The target was a PPOX class F420-dependent oxidoreductase from Actinomycetes: MTATTDEELERLGAATYVSLTTFRRDGRAVATPVWASREADALWVWTEAGSGKVKRLHHDSRVLLAPCDARGRLQGAHVEGTARVSSAPEDLERVTRLHAAKYRLAFHAWRTLGRLVRGLPEYVAVEITLP

The starting binder was a nanobody: EVQLVESGGGLVQPGRSLTLSCAASGFDGDPYQTTWYRQAPGKQRELVAFILATYTKYADSVKGRFTISRDNAKNSIYLQMNSLRPEDTALYYCAANDVFEDNPSADVEYWGQGTQVTVSS

Predicted structure:
């Protein structure tokens, strides 16, 4: 891993929110603020299996990442990445452990809300690597 | 309402330069993606370049010769075209879309009317 890639992962992993950009088949970009947690050479995102971002990632694994606020206003430059969607139990354990460590009370509140409303919806892990 | 107006096209000799501009109005907030496309007679429309905030991407055929840029103060997007070749002859369009997933306008792509670029002796 290059020093520039390490610096970008550190910058993104330190941000509370990251703007995750995925692409439609016609090339149009779609952006959503997400939680992201760094472990080693990757960023990990935890998101609903049925979301539009997951559908788009099944046909185009390219992503753009930039730090942002909760509303998605950019706080830094985009970097390119490649996403891998996983429903494997070990990847789900990894991302939820990482998010629990980084987001603490907010993560637990989110999971409690899911249980109170209808049980947790199906989630997937998204591993993002930078070139 | 969103409006895009292209300008700057014309007839130029091979090897010369031309700057296209796309004046955008009606977009609220950032970011939005702006894309330059071109269509030559008898060919399919192709992506030339796009810009999203400061991120840019180019078609292989124009890399190193064309530069897309944005002036937020003027709500304008530019395509600087250097070292023009006859195969760059086409009608050039700018298009734009809001990128936020939960914004209904993100499903809508807005188009300008196009500006002709002709590269010939």
């Amino acid at each position: 891993m290059t020093a520039t890639t390490d610096e970008e992962l550190e910058r993104l992993g330190a941000a509370t929110y990251v703007s995750l950009t995925t692409f439609r088949r016609d090339g149009r970009a779609v952006a959503t603020p997400v939680w992201a947690s760094r472990e080693a050479d990757a960023l990990w995102v935890w998101t609903e299996a049925g979301s539009g971002k997951v559908k788009r990632l099944h046909h185009d694994s390219r992503v753009l990442l930039a730090p942002c606020d909760a509303r998605g206003r950019l706080q830094g430059a985009h970097v390119e990445g490649t996403a891998r969607v996983s429903s494997a139990p070990e990847d789900l354990e990894r991302v939820t452990r990482l998010h629990a460590a980084k987001y603490r009370l907010a993560f637990h509140a989110w999971r409690t809300l899911g249980r109170l409303v209808r049980g947790l919806p199906e989630y997937v892990a998204v591993e993002i690597t930078l070139p | 309402e969103v409006q895009l107006v292209e300008s700057g096209g014309g007839l130029v000799q091979p090897g010369r330069s031309l700057t296209l501009s796309c004046a955008a109005s009606g977009f609220d907030g950032d970011p939005y993606q702006t894309t330059w496309y071109r269509q030559a007679p008898g060919k399919q429309r192709e992506l030339v370049a796009f810009i999203l905030a400061t991120y840019t991407k180019y078609a292989d055929s124009v890399k190193g010769r064309f530069t897309i840029s944005r002036d937020n103060a003027k709500n304008s997007i530019y395509l600087q075209m250097n070292s023009l070749r006859p195969e760059d002859t086409a009608l050039y369009y700018c298009a734009a879309n809001d990128v936020f997933e939960d914004n209904p306008s993100a499903d809508v792509e807005y188009w300008g009317q196009g500006t002709q670029v002709t590269v010939s002796s």

The site spanned several target strands and adjoining loops. Numbering each chain sequentially, the binder's CDR3 ran along target Arg28 to Thr32, pairing backbones at Ala31, and reached the target's Gly72 loop. CDR1's Gln33 hydrogen-bonded to the target backbone at Gly27 and Ala29, while CDR2 covered target Leu64, His78 and Glu80. All structures and binding outcomes here were predicted by computer, not measured.

The E109I variant's predicted affinity increased, making it the baseline. Both CDR3 side chains lay against target Arg28, and glutamate had formed no salt bridge there, so isoleucine probably suited the arginine's hydrocarbon stem better.

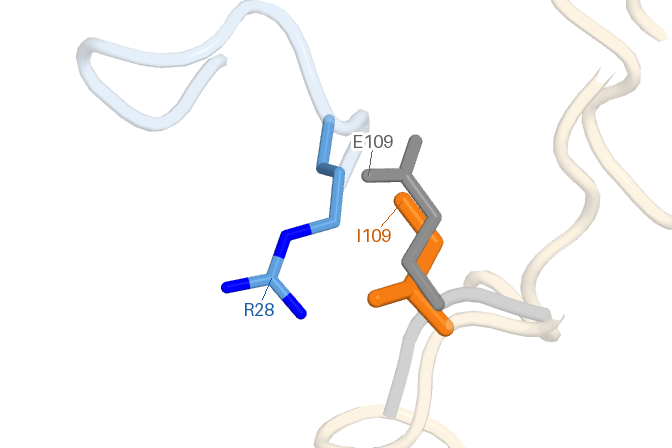
E109I beside target Arg28, with the old side chain gray, the new one orange and target residues blue. Here and below, any dashes link polar atoms that lie close in one sampled model; some don't hold up in repeat predictions, and the text doesn't count them.

K57R, placed in the baseline, shifted predicted binding favorably and was kept. The CDR2 lysine had merely sat near the like-charged target Arg62. Arginine shared that liability but also reached target Phe23 and formed a salt bridge with Glu80, which plausibly compensated.

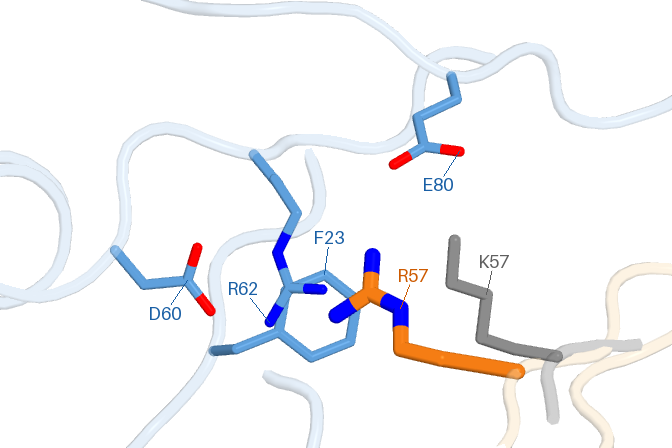
K57R with target Phe23, Asp60, Arg62 and Glu80.

Together, Y55V and I109L sharply decreased computed affinity. In CDR2, valine lost tyrosine's contact with target His78 and its hydrogen bond to Glu80, while Leu109 only grazed target Arg28. Binder Asp107 also lost its salt bridge to target Arg24. Either substitution could have been responsible.

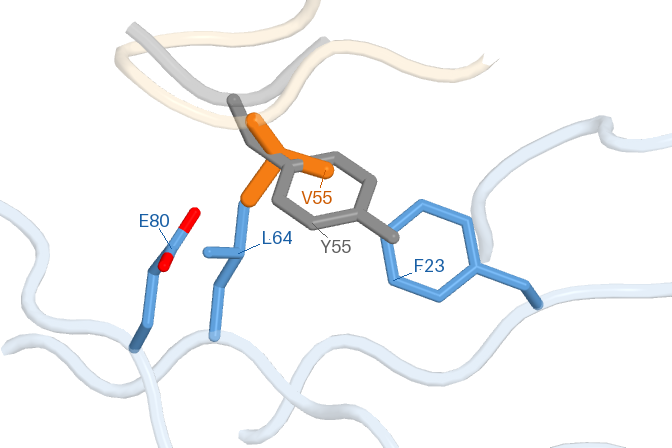
Y55V near target Phe23, Leu64 and Glu80, with the old binder laid onto the new pose.

The combination of P31L, V99A and D102G was predicted to weaken binding. CDR1's Leu31 gained contacts with target Ala31 and Leu74. In CDR3, Ala99 kept the backbone pairing but no longer packed against target Ala31, and position 102 remained unengaged. Polar bonds lost by binder Gln33 and Arg57 may have outweighed the new packing.

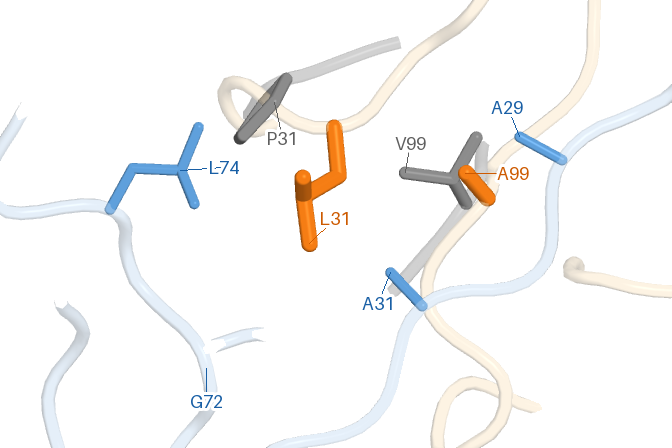
V99A and P31L with target Ala29, Ala31, Gly72 and Leu74.

Judged against the baseline, the modelled hold of F100N with D102N was firmer, and both were carried forward. Phe100 had rested on target Gly72, whereas asparagine hydrogen-bonded to the backbone of target Arg71; Asn102 only brushed that loop. Binder Asp30 gained a bond to target Leu74's backbone, although Tyr55 lost its bond to target Glu80. Small amides may suit this loop's exposed backbone.

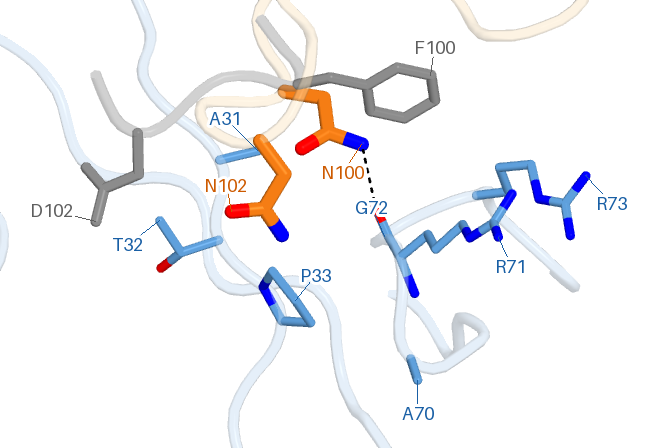
F100N and D102N beside target Pro33 and Ala70 to Arg73.

The binder bearing L52I fell far below the baseline in predicted binding. This CDR2 leucine had touched target Leu64, and isoleucine added Phe23, but the pose shifted and binder Asp30 lost its hold on target Arg73 and Leu74. The rearrangement apparently cost more than it gained.

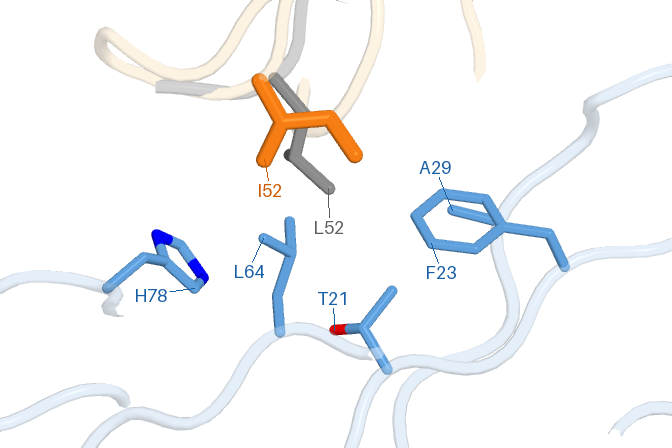
L52I among target Thr21, Phe23, Ala29, Leu64 and His78.

With P31N, L52I and V99A combined, predicted affinity increased, and this became the baseline. Asn31 lay against target Leu74 as proline had, Ile52 made only glancing contacts, and Ala99 kept its backbone bond to target Ala31 while shedding packing there. These contacts did not explain the gain, but isoleucine's effect evidently depended on its companions.

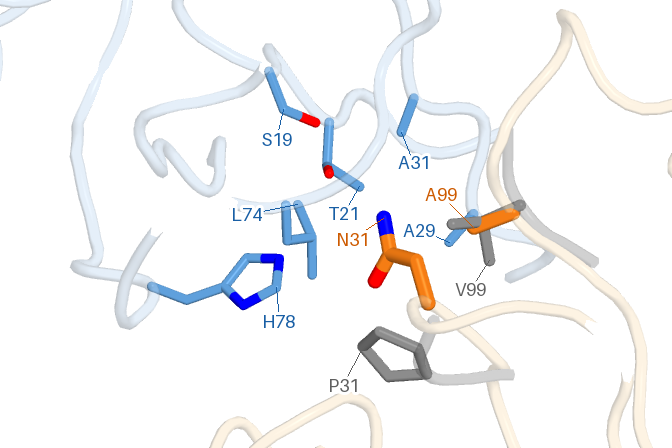
V99A and P31N with target residues including Ala29, Ala31 and Leu74.

Introducing N100Y shifted computed binding very unfavorably. Asparagine had by now bonded to the backbones of both target Arg71 and Gly72; tyrosine kept only the first bond, despite added packing on Pro33 and Arg71. Binder Asp30 and Asn102 also lost their bonds to the loop, suggesting that the ring disturbed a polar network.

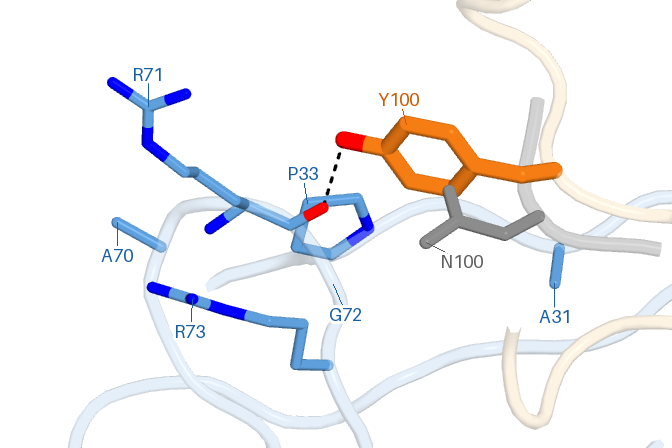
N100Y beside target Pro33, Arg71 and Gly72.

Within the binder, N100Q plus N102W greatly decreased expected affinity. The longer glutamine only skimmed the target, and tryptophan lay on target Pro33 and Arg71. Both asparagines' hydrogen bonds disappeared, as did that of binder Asp30. Again, packing seemed a poor replacement for them.

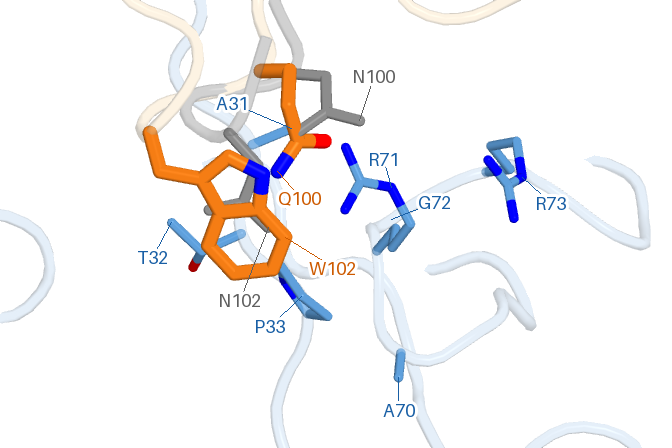
N100Q and N102W with target Ala31 to Pro33 and Ala70 to Arg73.

The variant with N31P, I52L and N97R was predicted to bind far more weakly. No reliable pose emerged, so its contacts could not be read. CDR3's Asn97 had sat beside target Arg28, where another arginine might be repelled, but that remained conjecture.

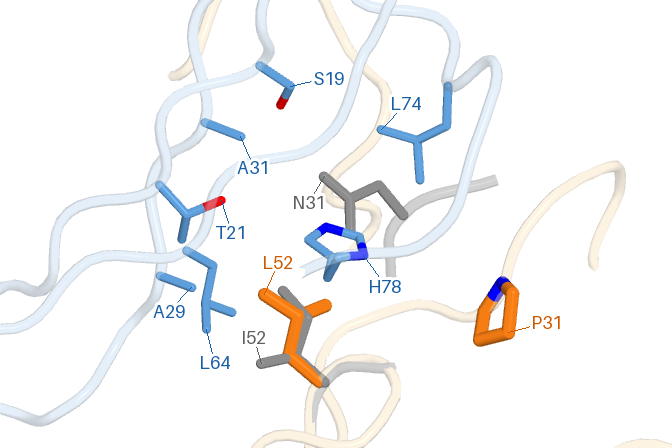
N31P and I52L laid onto the earlier design's pose, near target Ala29, Leu64 and Leu74.

With N97H and V108I, the modelled hold was neither firmer nor looser, and the baseline stood. Histidine turned asparagine's light touch on target Arg28 and Ala29 into packing and a backbone hydrogen bond, while Ile108 lost valine's marginal contact with target Arg28. The extra contacts brought no evident net benefit.

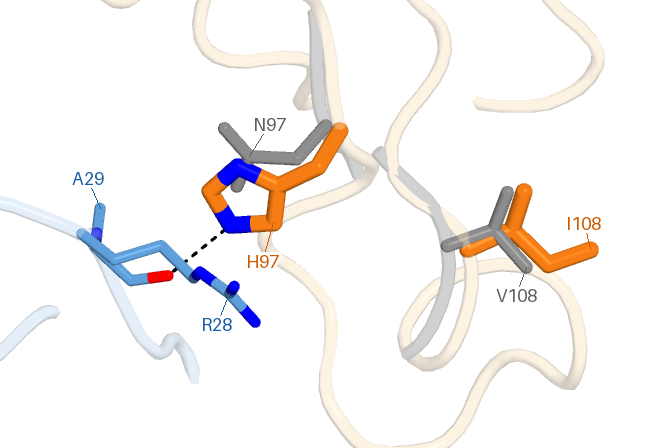
N97H and V108I beside target Arg28 and Ala29.

The binder bearing the reversion I52L underperformed the baseline in the predictions. Leucine settled back against target Leu64, but binder Ala106 lost its backbone hydrogen bond to target Arg28. Isoleucine was thus preferred in this background, perhaps through an indirect effect on how the binder sat.

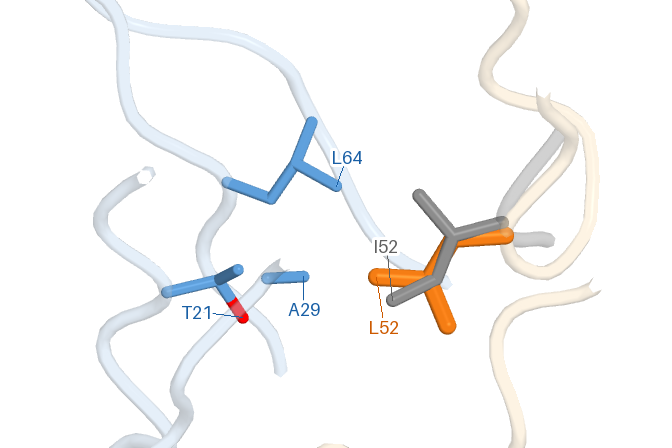
I52L with target Thr21, Ala29 and Leu64.

The R57W variant's computed affinity decreased. In this baseline, arginine lay against target Phe23 and Arg62 and formed a salt bridge with Asp60. Tryptophan retained only the Arg62 contact, so relieving the charge repulsion apparently did not repay the losses.

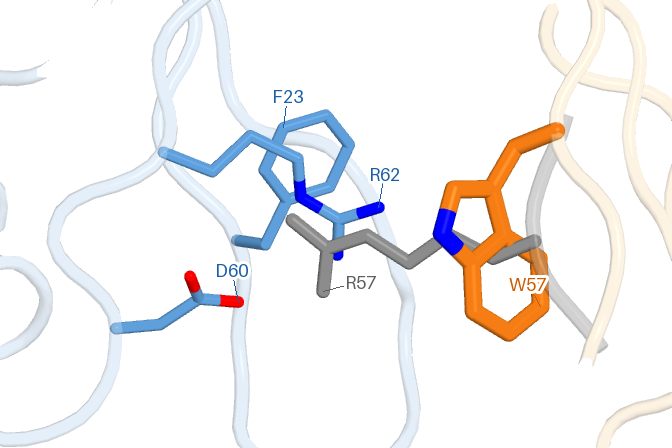
R57W with target Phe23, Asp60 and Arg62.

N31R, N97D and A99V, placed together in the baseline, shifted predicted binding strongly for the worse. Asp97 gained a salt bridge to target Arg28, and Val99 regained packing on target Ala31. However, binder Arg31 and Asp30 both let go of target Leu74, and Ala106 lost its bond to target Arg28. Those losses may have dominated, though no single substitution could be blamed.

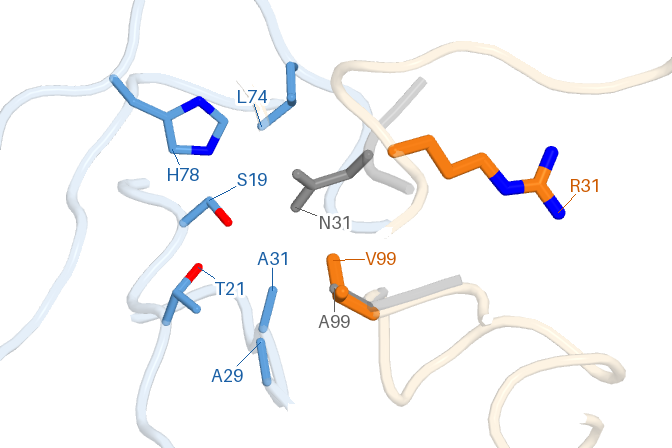
A99V and N31R with target residues including Ala29, Ala31 and Leu74.

The Y55W substitution lowered the binder's predicted affinity. Tryptophan covered target Phe23, Leu64 and Glu80 as tyrosine had, and added a hydrogen bond to Glu80. Yet binder Arg57 lost contact with target Phe23, possibly crowded by the larger ring.

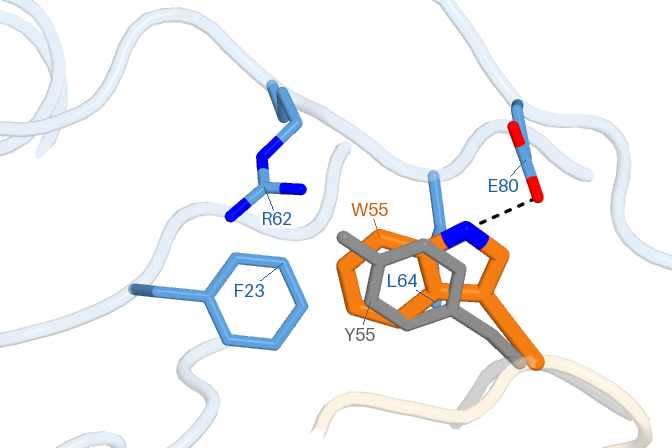
Y55W among target Phe23, Arg62, Leu64 and Glu80.

The best design carried P31N, L52I, K57R, V99A, F100N, D102N and E109I, and was predicted to bind far better than the start, with a confidently modelled interface: EVQLVESGGGLVQPGRSLTLSCAASGFDGDNYQTTWYRQAPGKQRELVAFIIATYTRYADSVKGRFTISRDNAKNSIYLQMNSLRPEDTALYYCAANDANENNPSADVIYWGQGTQVTVSS

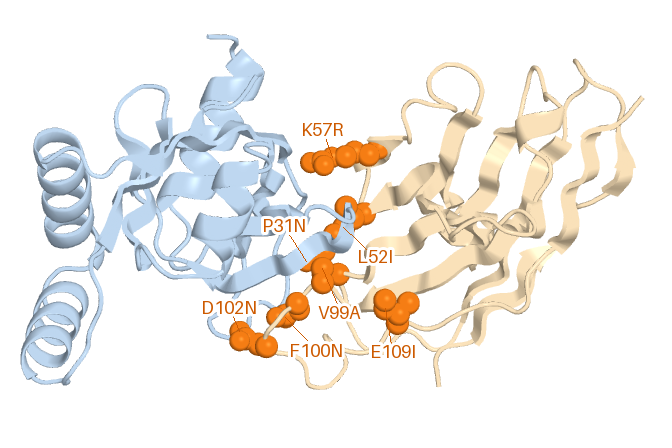
The final complex, with the target pale blue, the binder pale orange and side chains differing from the start as orange spheres.

Overall, the predictions favored a binder that hydrogen-bonded to this target's backbone: Gln33 to target Gly27 and Ala29, the main chain of Ala99 and Glu101 to target Ala31, and asparagines at 100 and 102 to the target's Arg71 loop. Binder Asp30's bond to target Leu74 also seemed important, since several of the poorest variants lost it.

Around that core, they favored binder tyrosine at 55 over target Phe23 and Leu64, arginine at 57 within reach of a target carboxylate, and isoleucine at 109 against target Arg28. Binder Asn31, Ile52 and Ala99 were best taken as a set. They disfavored tryptophan at 55 or 57, bulkier replacements for the CDR3 asparagine pair, and added packing that cost hydrogen bonds to the target's Arg71 to Leu74 loop.